The binder covers a surface of the Vibrio ribosomal N-acetyltransferase YdaF made up of a largely nonpolar patch of strand and loop residues, nearby helices rich in charged side chains, and a strand whose backbone is open to pairing. It is a minibinder of 81 residues. All structures and effects on binding described here are computed, not measured.

Target sequence: MLTLDTPRLQLRQIDHGDFELFRKLHQDPEIIRLCFDAPPRDDIKKRFEERLPLWQPGSEHWLCMTVLSKSHQTKVGVTGFKVTNRVAEVGYLMLTEYQGMGIATESLQCILDWGISQLELSSFNAVVTRGNQASERVLEKCGFHLKAIEKNAYVIGGKTHDDMIYQRKVR

Starting binder sequence: MRVEVEQLSDADFRVRVYDERDGRLLETLRLFVVPYDPAFGSSLYQVDLIEDGEPVHRYRITDVGDVAADLARLGEVIVSQ

Computed backbone of the complex, before any changes:
């Protein structure tokens, strides 16, 4: 089982005990407002279960890491990536009470460093809805740069939004 | 608005959007759908709007219902722009 450490955090692959964390992250309007529309509970459970198989190099499912705060002794979010055609798409969600503390940056940087050193990954991308400045700041701190803007590409809450396409290449 | 969704093949849909008041056809859309799971959120559809056999715009939408219901909502968004 993969376990990673930072000064403040422990990361481990998501497991059966993390469903309530996963559900909260996908249903809390304050978390998801600029990410996606809230899915039905059955869809959340299905996607949770799809992330439970042991992740190995070559896996086609998301590497989803539960982020634990060492000082608070509690689960605070998820971070990870999915590899398709040698490109890693990253994603992360943090509980509202743990936002604004640098946790998303610290945890994302941790999994990226692991993917670079252990999997020799060299290309990462992320898609962020225009106006989600908190997520854009996390990506910029983790070495991503804005590559493209796809206008009116994403529908949330019945309205179109621009997609901000971020990329990080290891050079 | 009233929206009819017709599945033409596994990924290919025709969406007709009508004015609810008089039944007038407002728009006929051809949508091509690919499931897409980009992050820790809901599953998404990638939906290409097809005009004259060519993709002219690409949407991503959240999978929050069945595909017909999700495409009906996209049809309303497209017509409302």

In the starting model, a binder loop places Phe40 on the nonpolar patch, against target Trp62, Cys64, Val78, Thr79, Gly80, Gly91, Tyr92 and Leu93. The binder's fifth strand pairs, through the backbone of Arg60, with target Ala153 and Val155. Each mutant is made from and ranked against the running best, initially the starting design.

Phe40Met/Ser42Pro is predicted to make a much looser binder than the running best. Both mutations lie in the loop, where Phe40 covers the patch and Ser42 rests against target Pro39. The mutant cannot be placed reliably on the target, so its contacts are unknown, and the effects of the two mutations cannot be separated.

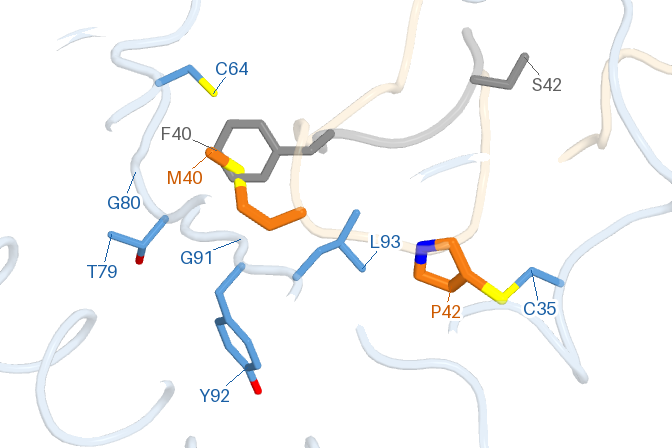
Phe40Met/Ser42Pro, with old side chains in gray, new ones in orange and target residues, including Cys64, Tyr92 and Leu93, in blue. Throughout, dashed lines are the polar contacts of just the one model drawn; the discussion ignores those that don't recur across predictions.

The Ala39Asp/Phe40Tyr change hurts predicted binding severely. Both original loop residues touch target Trp62, and no dependable arrangement emerges for their replacements. A carboxylate and a hydroxyl may be costly to bury on this nonpolar surface, though either could account for the loss.

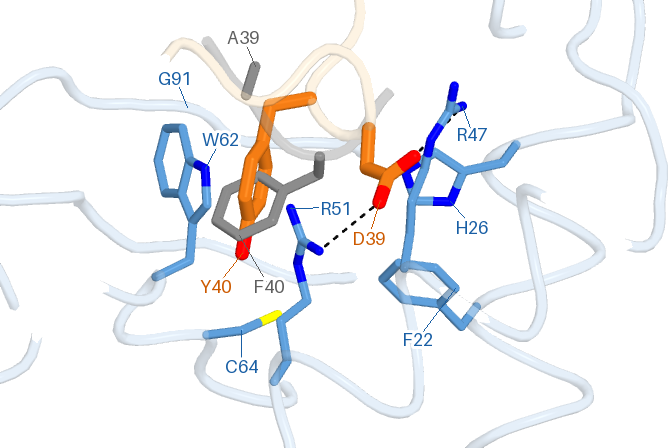
Ala39Asp/Phe40Tyr with target His26, Arg51, Trp62 and Cys64.

Computed binding strength for the Phe40Val mutant is far lower than for the running best. Its position on the target is uncertain, but the single mutation isolates Phe40. A short, branched valine probably cannot span the patch as the phenyl ring does.

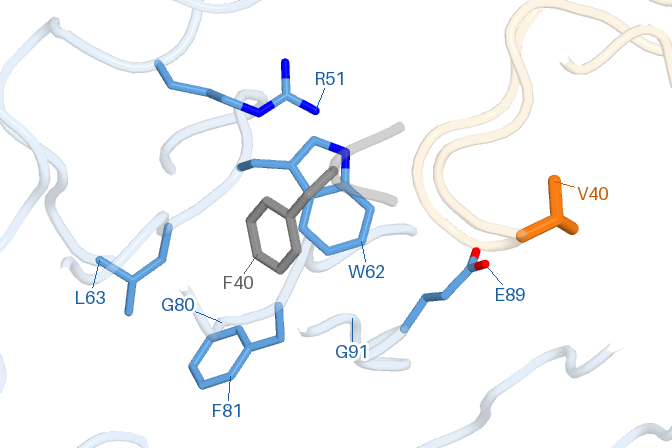
Phe40Val, overlaid on the earlier pose, with target Trp62, Gly80 and Gly91.

The models suggest that the Gly41Leu/Ser42Glu mutant binds much less strongly than the running best. The backbone of binder Gly41 originally hydrogen-bonds to target His26 and Arg47, whereas the mutant has no well-defined binding mode. Leucine may crowd the loop or disfavor a shape that glycine allows, but the glutamate could also be responsible.

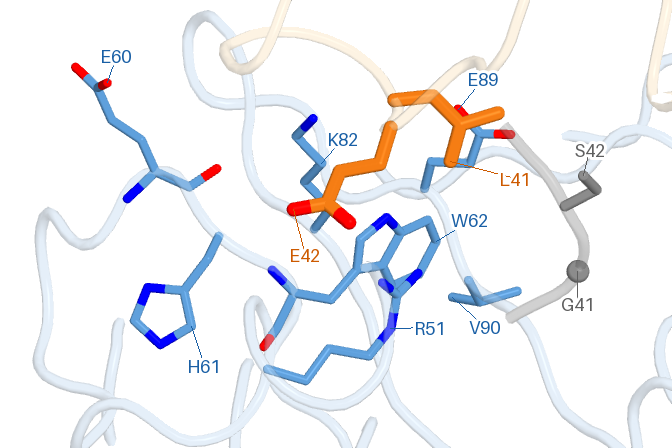
Gly41Leu/Ser42Glu, overlaid on the earlier pose, with target Arg51, Trp62 and Lys82.

Predicted binding with Phe40Gln worsens sharply. The ring's broad contact with the patch gives way to a complex too uncertain to interpret. Glutamine reaches further than valine, but its polar amide is presumably a poor partner for target Val78 and Leu93.

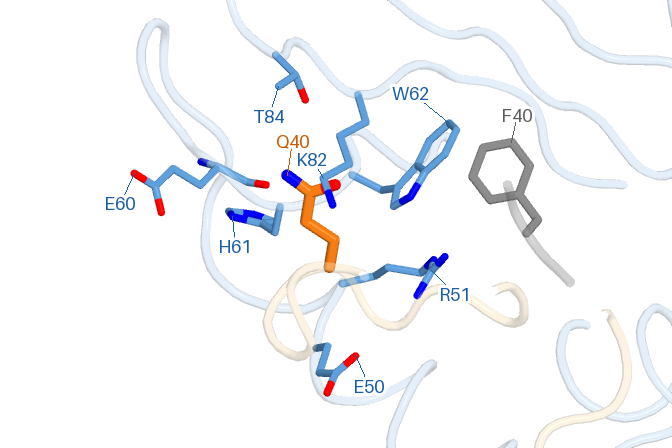
Phe40Gln, overlaid on the earlier pose, with target Arg51, His61 and Trp62.

Ser42Glu/Thr62Tyr is expected to loosen binding greatly. Binder Thr62, in the fifth strand, lies against target Asp37 and hydrogen-bonds to its backbone, while Ser42 touches target Pro39. The new contacts are unresolved. Tyrosine may be too large for the threonine site, or glutamate may suit the loop poorly.

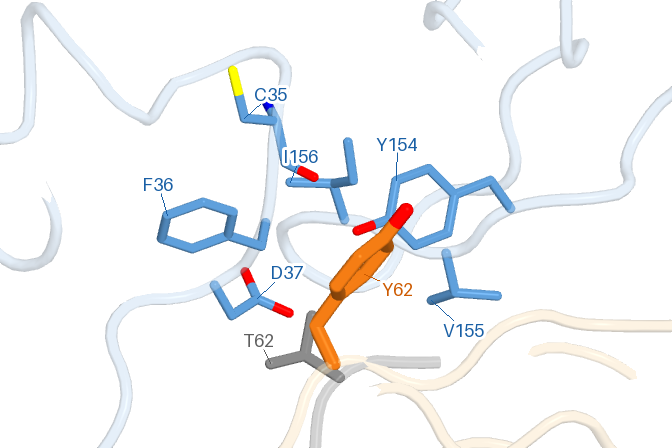
Thr62Tyr, overlaid on the earlier pose, with target Phe36, Asp37 and Tyr154.

The Asp37Met change is about neutral for predicted binding, and is not carried forward. In the binder loop, Asp37 forms a salt bridge with target Arg51 and a backbone hydrogen bond to Trp62, but also sits near the like-charged Glu50. Methionine only grazes target Arg47, Glu50 and Trp62. The lost attraction and the relieved repulsion may roughly cancel.

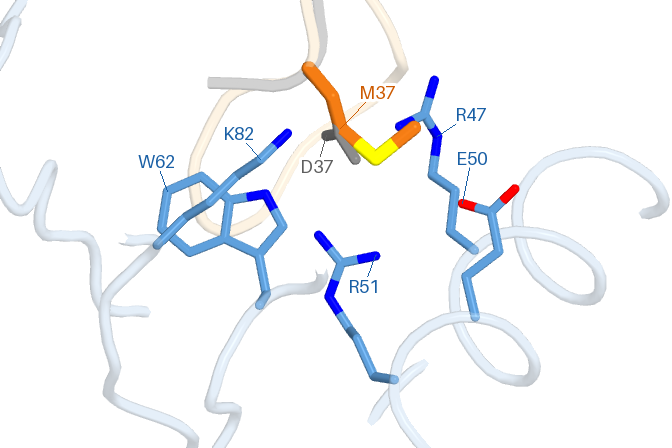
Asp37Met with target Arg47, Glu50, Arg51 and Trp62.

Modelled binding strength for the Asp37Lys mutant is lower than for the running best. The model leaves its placement in doubt. Since an uncharged residue is tolerated here, the likely cost is a positive charge near target Arg51, the aspartate's former partner.

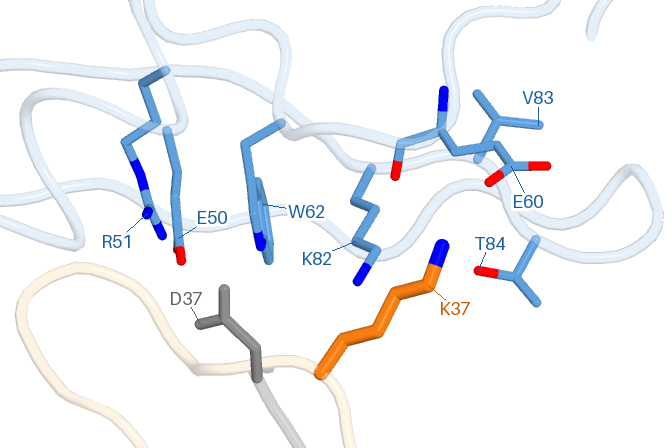
Asp37Lys, overlaid on the earlier pose, with target Glu50, Arg51 and Lys82.

The Ser42Pro mutant is predicted to bind much more strongly, and becomes the running best. Serine touches only target Pro39, whereas proline also meets Phe36. Elsewhere, binder Tyr59 gains contact with target Asn152, and binder His57 loses its hydrogen bond to that residue's backbone. Proline adds nonpolar surface and may stiffen the loop in a suitable shape. This result points to Phe40Met as the harmful part of Phe40Met/Ser42Pro.

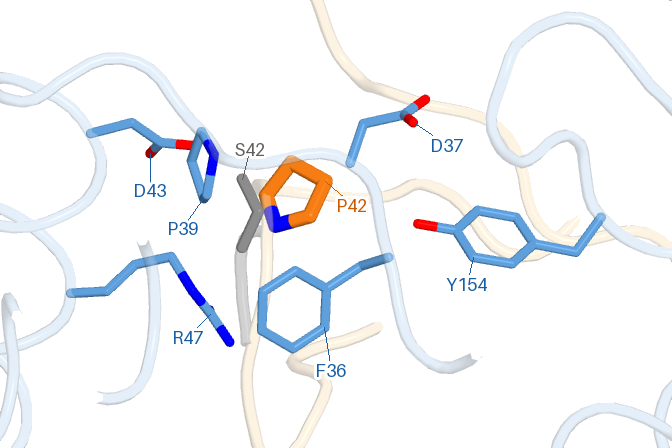
Ser42Pro with target Phe36, Asp37 and Pro39.

Computed binding with Ser43Trp worsens greatly. In the running best, this loop serine hydrogen-bonds to target Asp43 through both its backbone and its side chain. No trustworthy complex is obtained with tryptophan, which lacks the hydroxyl and is probably too bulky for this charged helical surface.

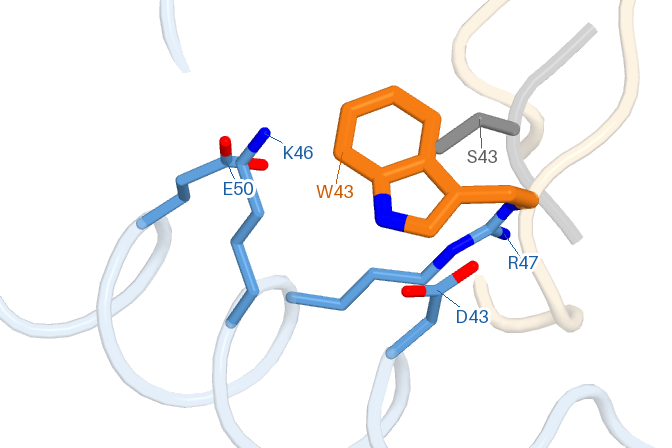
Ser43Trp with target Asp43, Lys46, Arg47 and Glu50.

Phe40Leu gives what is predicted to be a far looser binder. With Pro42 present, Phe40 contacts target Phe22, His26, Phe36, Val78, Gly91, Tyr92 and Leu93, while the leucine mutant finds no settled position. Nonpolar character alone appears insufficient, suggesting that the size and flatness of the ring matter.

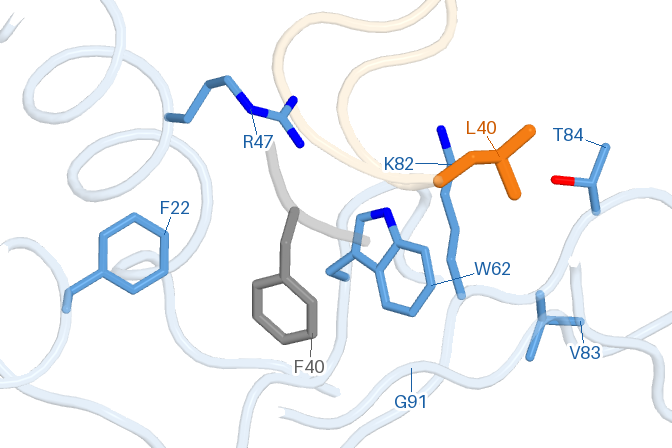
Phe40Leu, overlaid on the earlier pose, with target Phe22, Trp62 and Gly91.

The Asp37Leu/Pro38Tyr change badly hurts modelled binding. In the running best, binder Asp37 forms salt bridges with target Arg47, Arg51 and Lys82. Binder Pro38 leans on Arg47, and its backbone hydrogen-bonds to both arginines and target Trp62. The mutant's contacts cannot be assigned, and lost charge pairing, crowding by tyrosine, or both could explain the result.

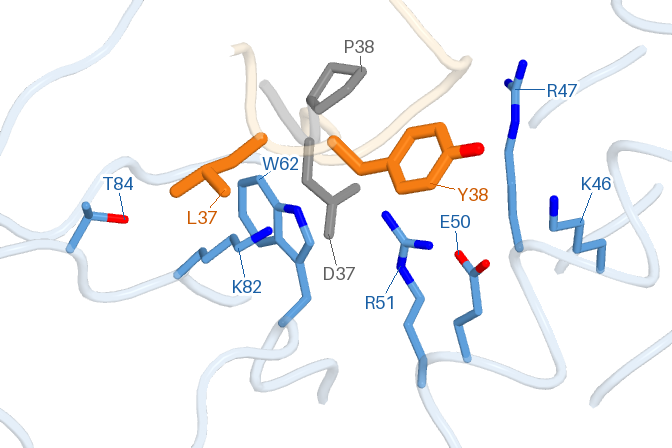
Asp37Leu/Pro38Tyr with target Arg47, Arg51, Trp62 and Lys82.

Predicted binding strength for the Arg60Met mutant falls far below that of the running best. Binder Arg60 pairs its backbone with target Ala153, lies along Tyr154 and forms a salt bridge with Asp163. The mutant has no reliable placement. Methionine could in principle keep the backbone pairing and some packing, so loss of the charge is the likeliest cause.

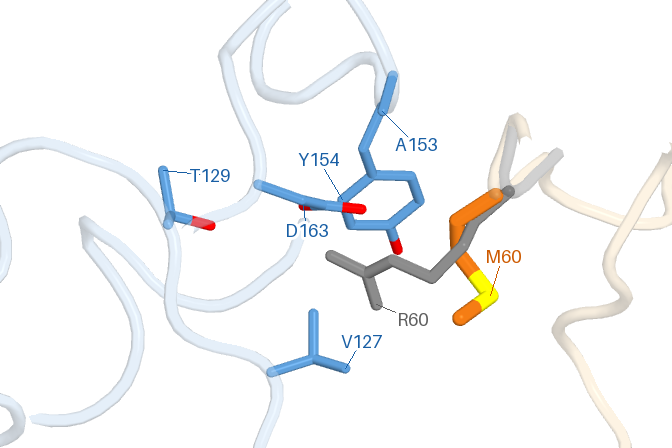
Arg60Met, overlaid on the earlier pose, with target Ala153, Tyr154 and Asp163.

In the models, the Pro38Ser/Ala39Phe mutant binds more strongly than the running best, and both mutations are carried forward. Ser38 keeps the backbone hydrogen bonds of proline and trades packing against target Arg47 for a hydrogen bond to it. Where alanine rests only on target Trp62, Phe39 also reaches Cys64, Val78, Thr79, Gly80, Gly91 and Tyr92. Binder Phe40 gives up target Phe22, Val78 and Gly91, and binder Arg58 gains contact with target Glu150. The benefit may come from the new hydrogen bond, the second ring, or both.

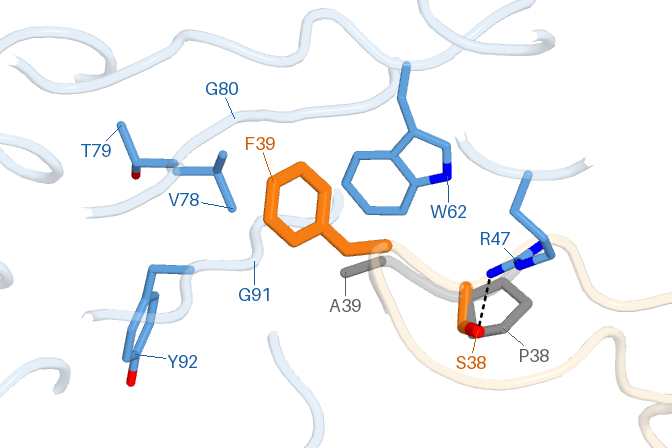
Pro38Ser/Ala39Phe with target Arg47, Trp62, Val78 and Tyr92.

Expected binding with Tyr59Phe worsens. Tyr59, in the binder's fifth strand, sits against target Asn152 and Ala153, which phenylalanine merely brushes. Binder Arg58 also loses its contacts with target Glu150, and binder Tyr36 its packing against target Glu89. The hydroxyl may help seat the strand, although no hydrogen bond from it is seen.

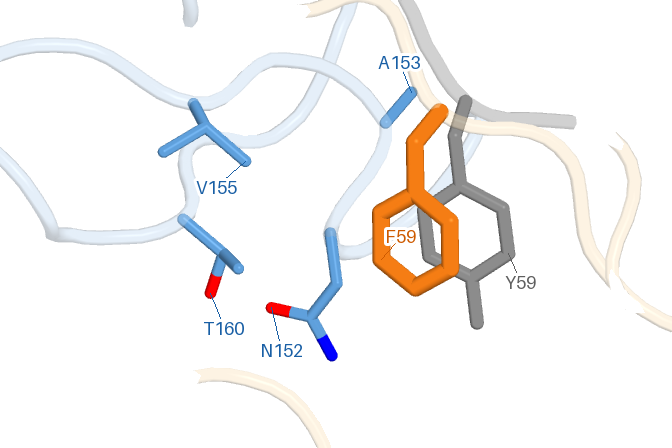
Tyr59Phe with target Asn152, Ala153, Val155 and Thr160.

Asp63Ala is predicted to make a much tighter binder, and is retained. The loop aspartate has no persistent partner on the target, and alanine only just reaches target Pro40, so local contacts do not explain the gain. The binder shifts, and the backbones of its Asp37 and Phe39 gain hydrogen bonds to target Arg47, while Phe39 meets target Phe36. Binder Asp37 loses its salt bridge to Arg47, and binder Tyr36 its contacts with target Glu89. Relief of charge repulsion is one possibility, since Asp63 lies near target Asp43 in the starting model.

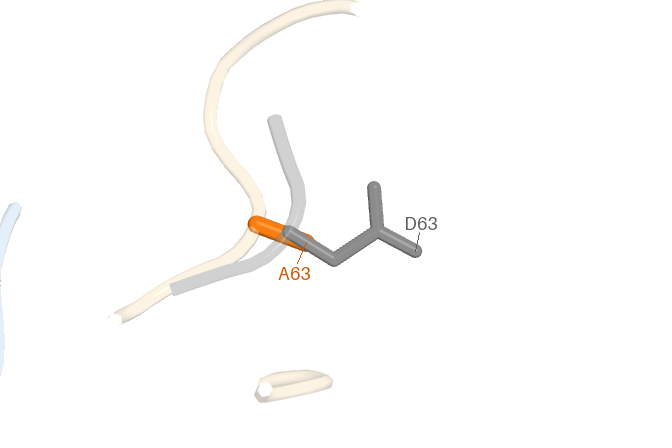
Asp63Ala, with the old binder overlaid on the new pose and no target residue close enough to draw.

The best design overall carries Pro38Ser/Ala39Phe/Ser42Pro/Asp63Ala. It is predicted to bind far better than the starting design, and its interface is modelled with confidence.

Final binder sequence: MRVEVEQLSDADFRVRVYDERDGRLLETLRLFVVPYDSFFGPSLYQVDLIEDGEPVHRYRITAVGDVAADLARLGEVIVSQ

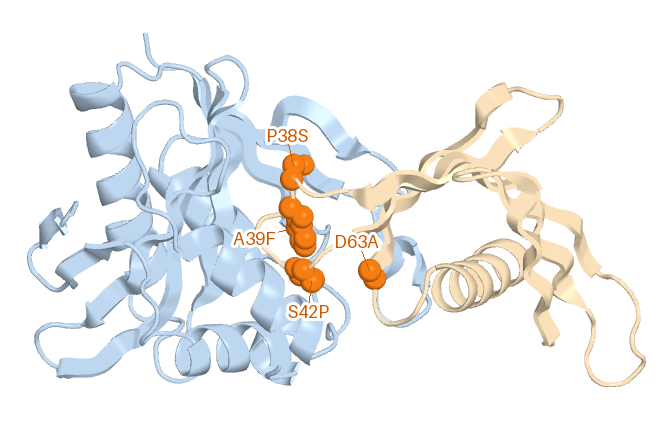
The whole final complex, with the target in pale blue, the binder in pale orange and side chains that differ from the start as orange spheres.

The predictions favor a binder that holds this target with an aromatic loop and a paired strand. Binder position 40 calls for phenylalanine, which in the final model covers target Trp62, Cys64, Val78, Gly91, Tyr92 and Leu93. Proline is favored at 42, against target Phe36 and Pro39, as is the combination of Ser38 and Phe39, whose ring ends up against target Phe36. Small residues appear to suit binder positions 41 and 43, where glycine hydrogen-bonds to target Arg47 and serine to target Asp43 and Lys46.

On the binder strand, the models prefer tyrosine at 59 and arginine at 60, the latter combining backbone pairing with a salt bridge to target Asp163. Thr62 keeps its hydrogen bond to the target backbone, though it is never varied alone, and alanine is preferred to aspartate at 63. The predictions argue against aliphatic or polar replacements at binder position 40, a bulky residue at 43, a positive charge at 37, and removal of the hydroxyl at 59 or the charge at 60.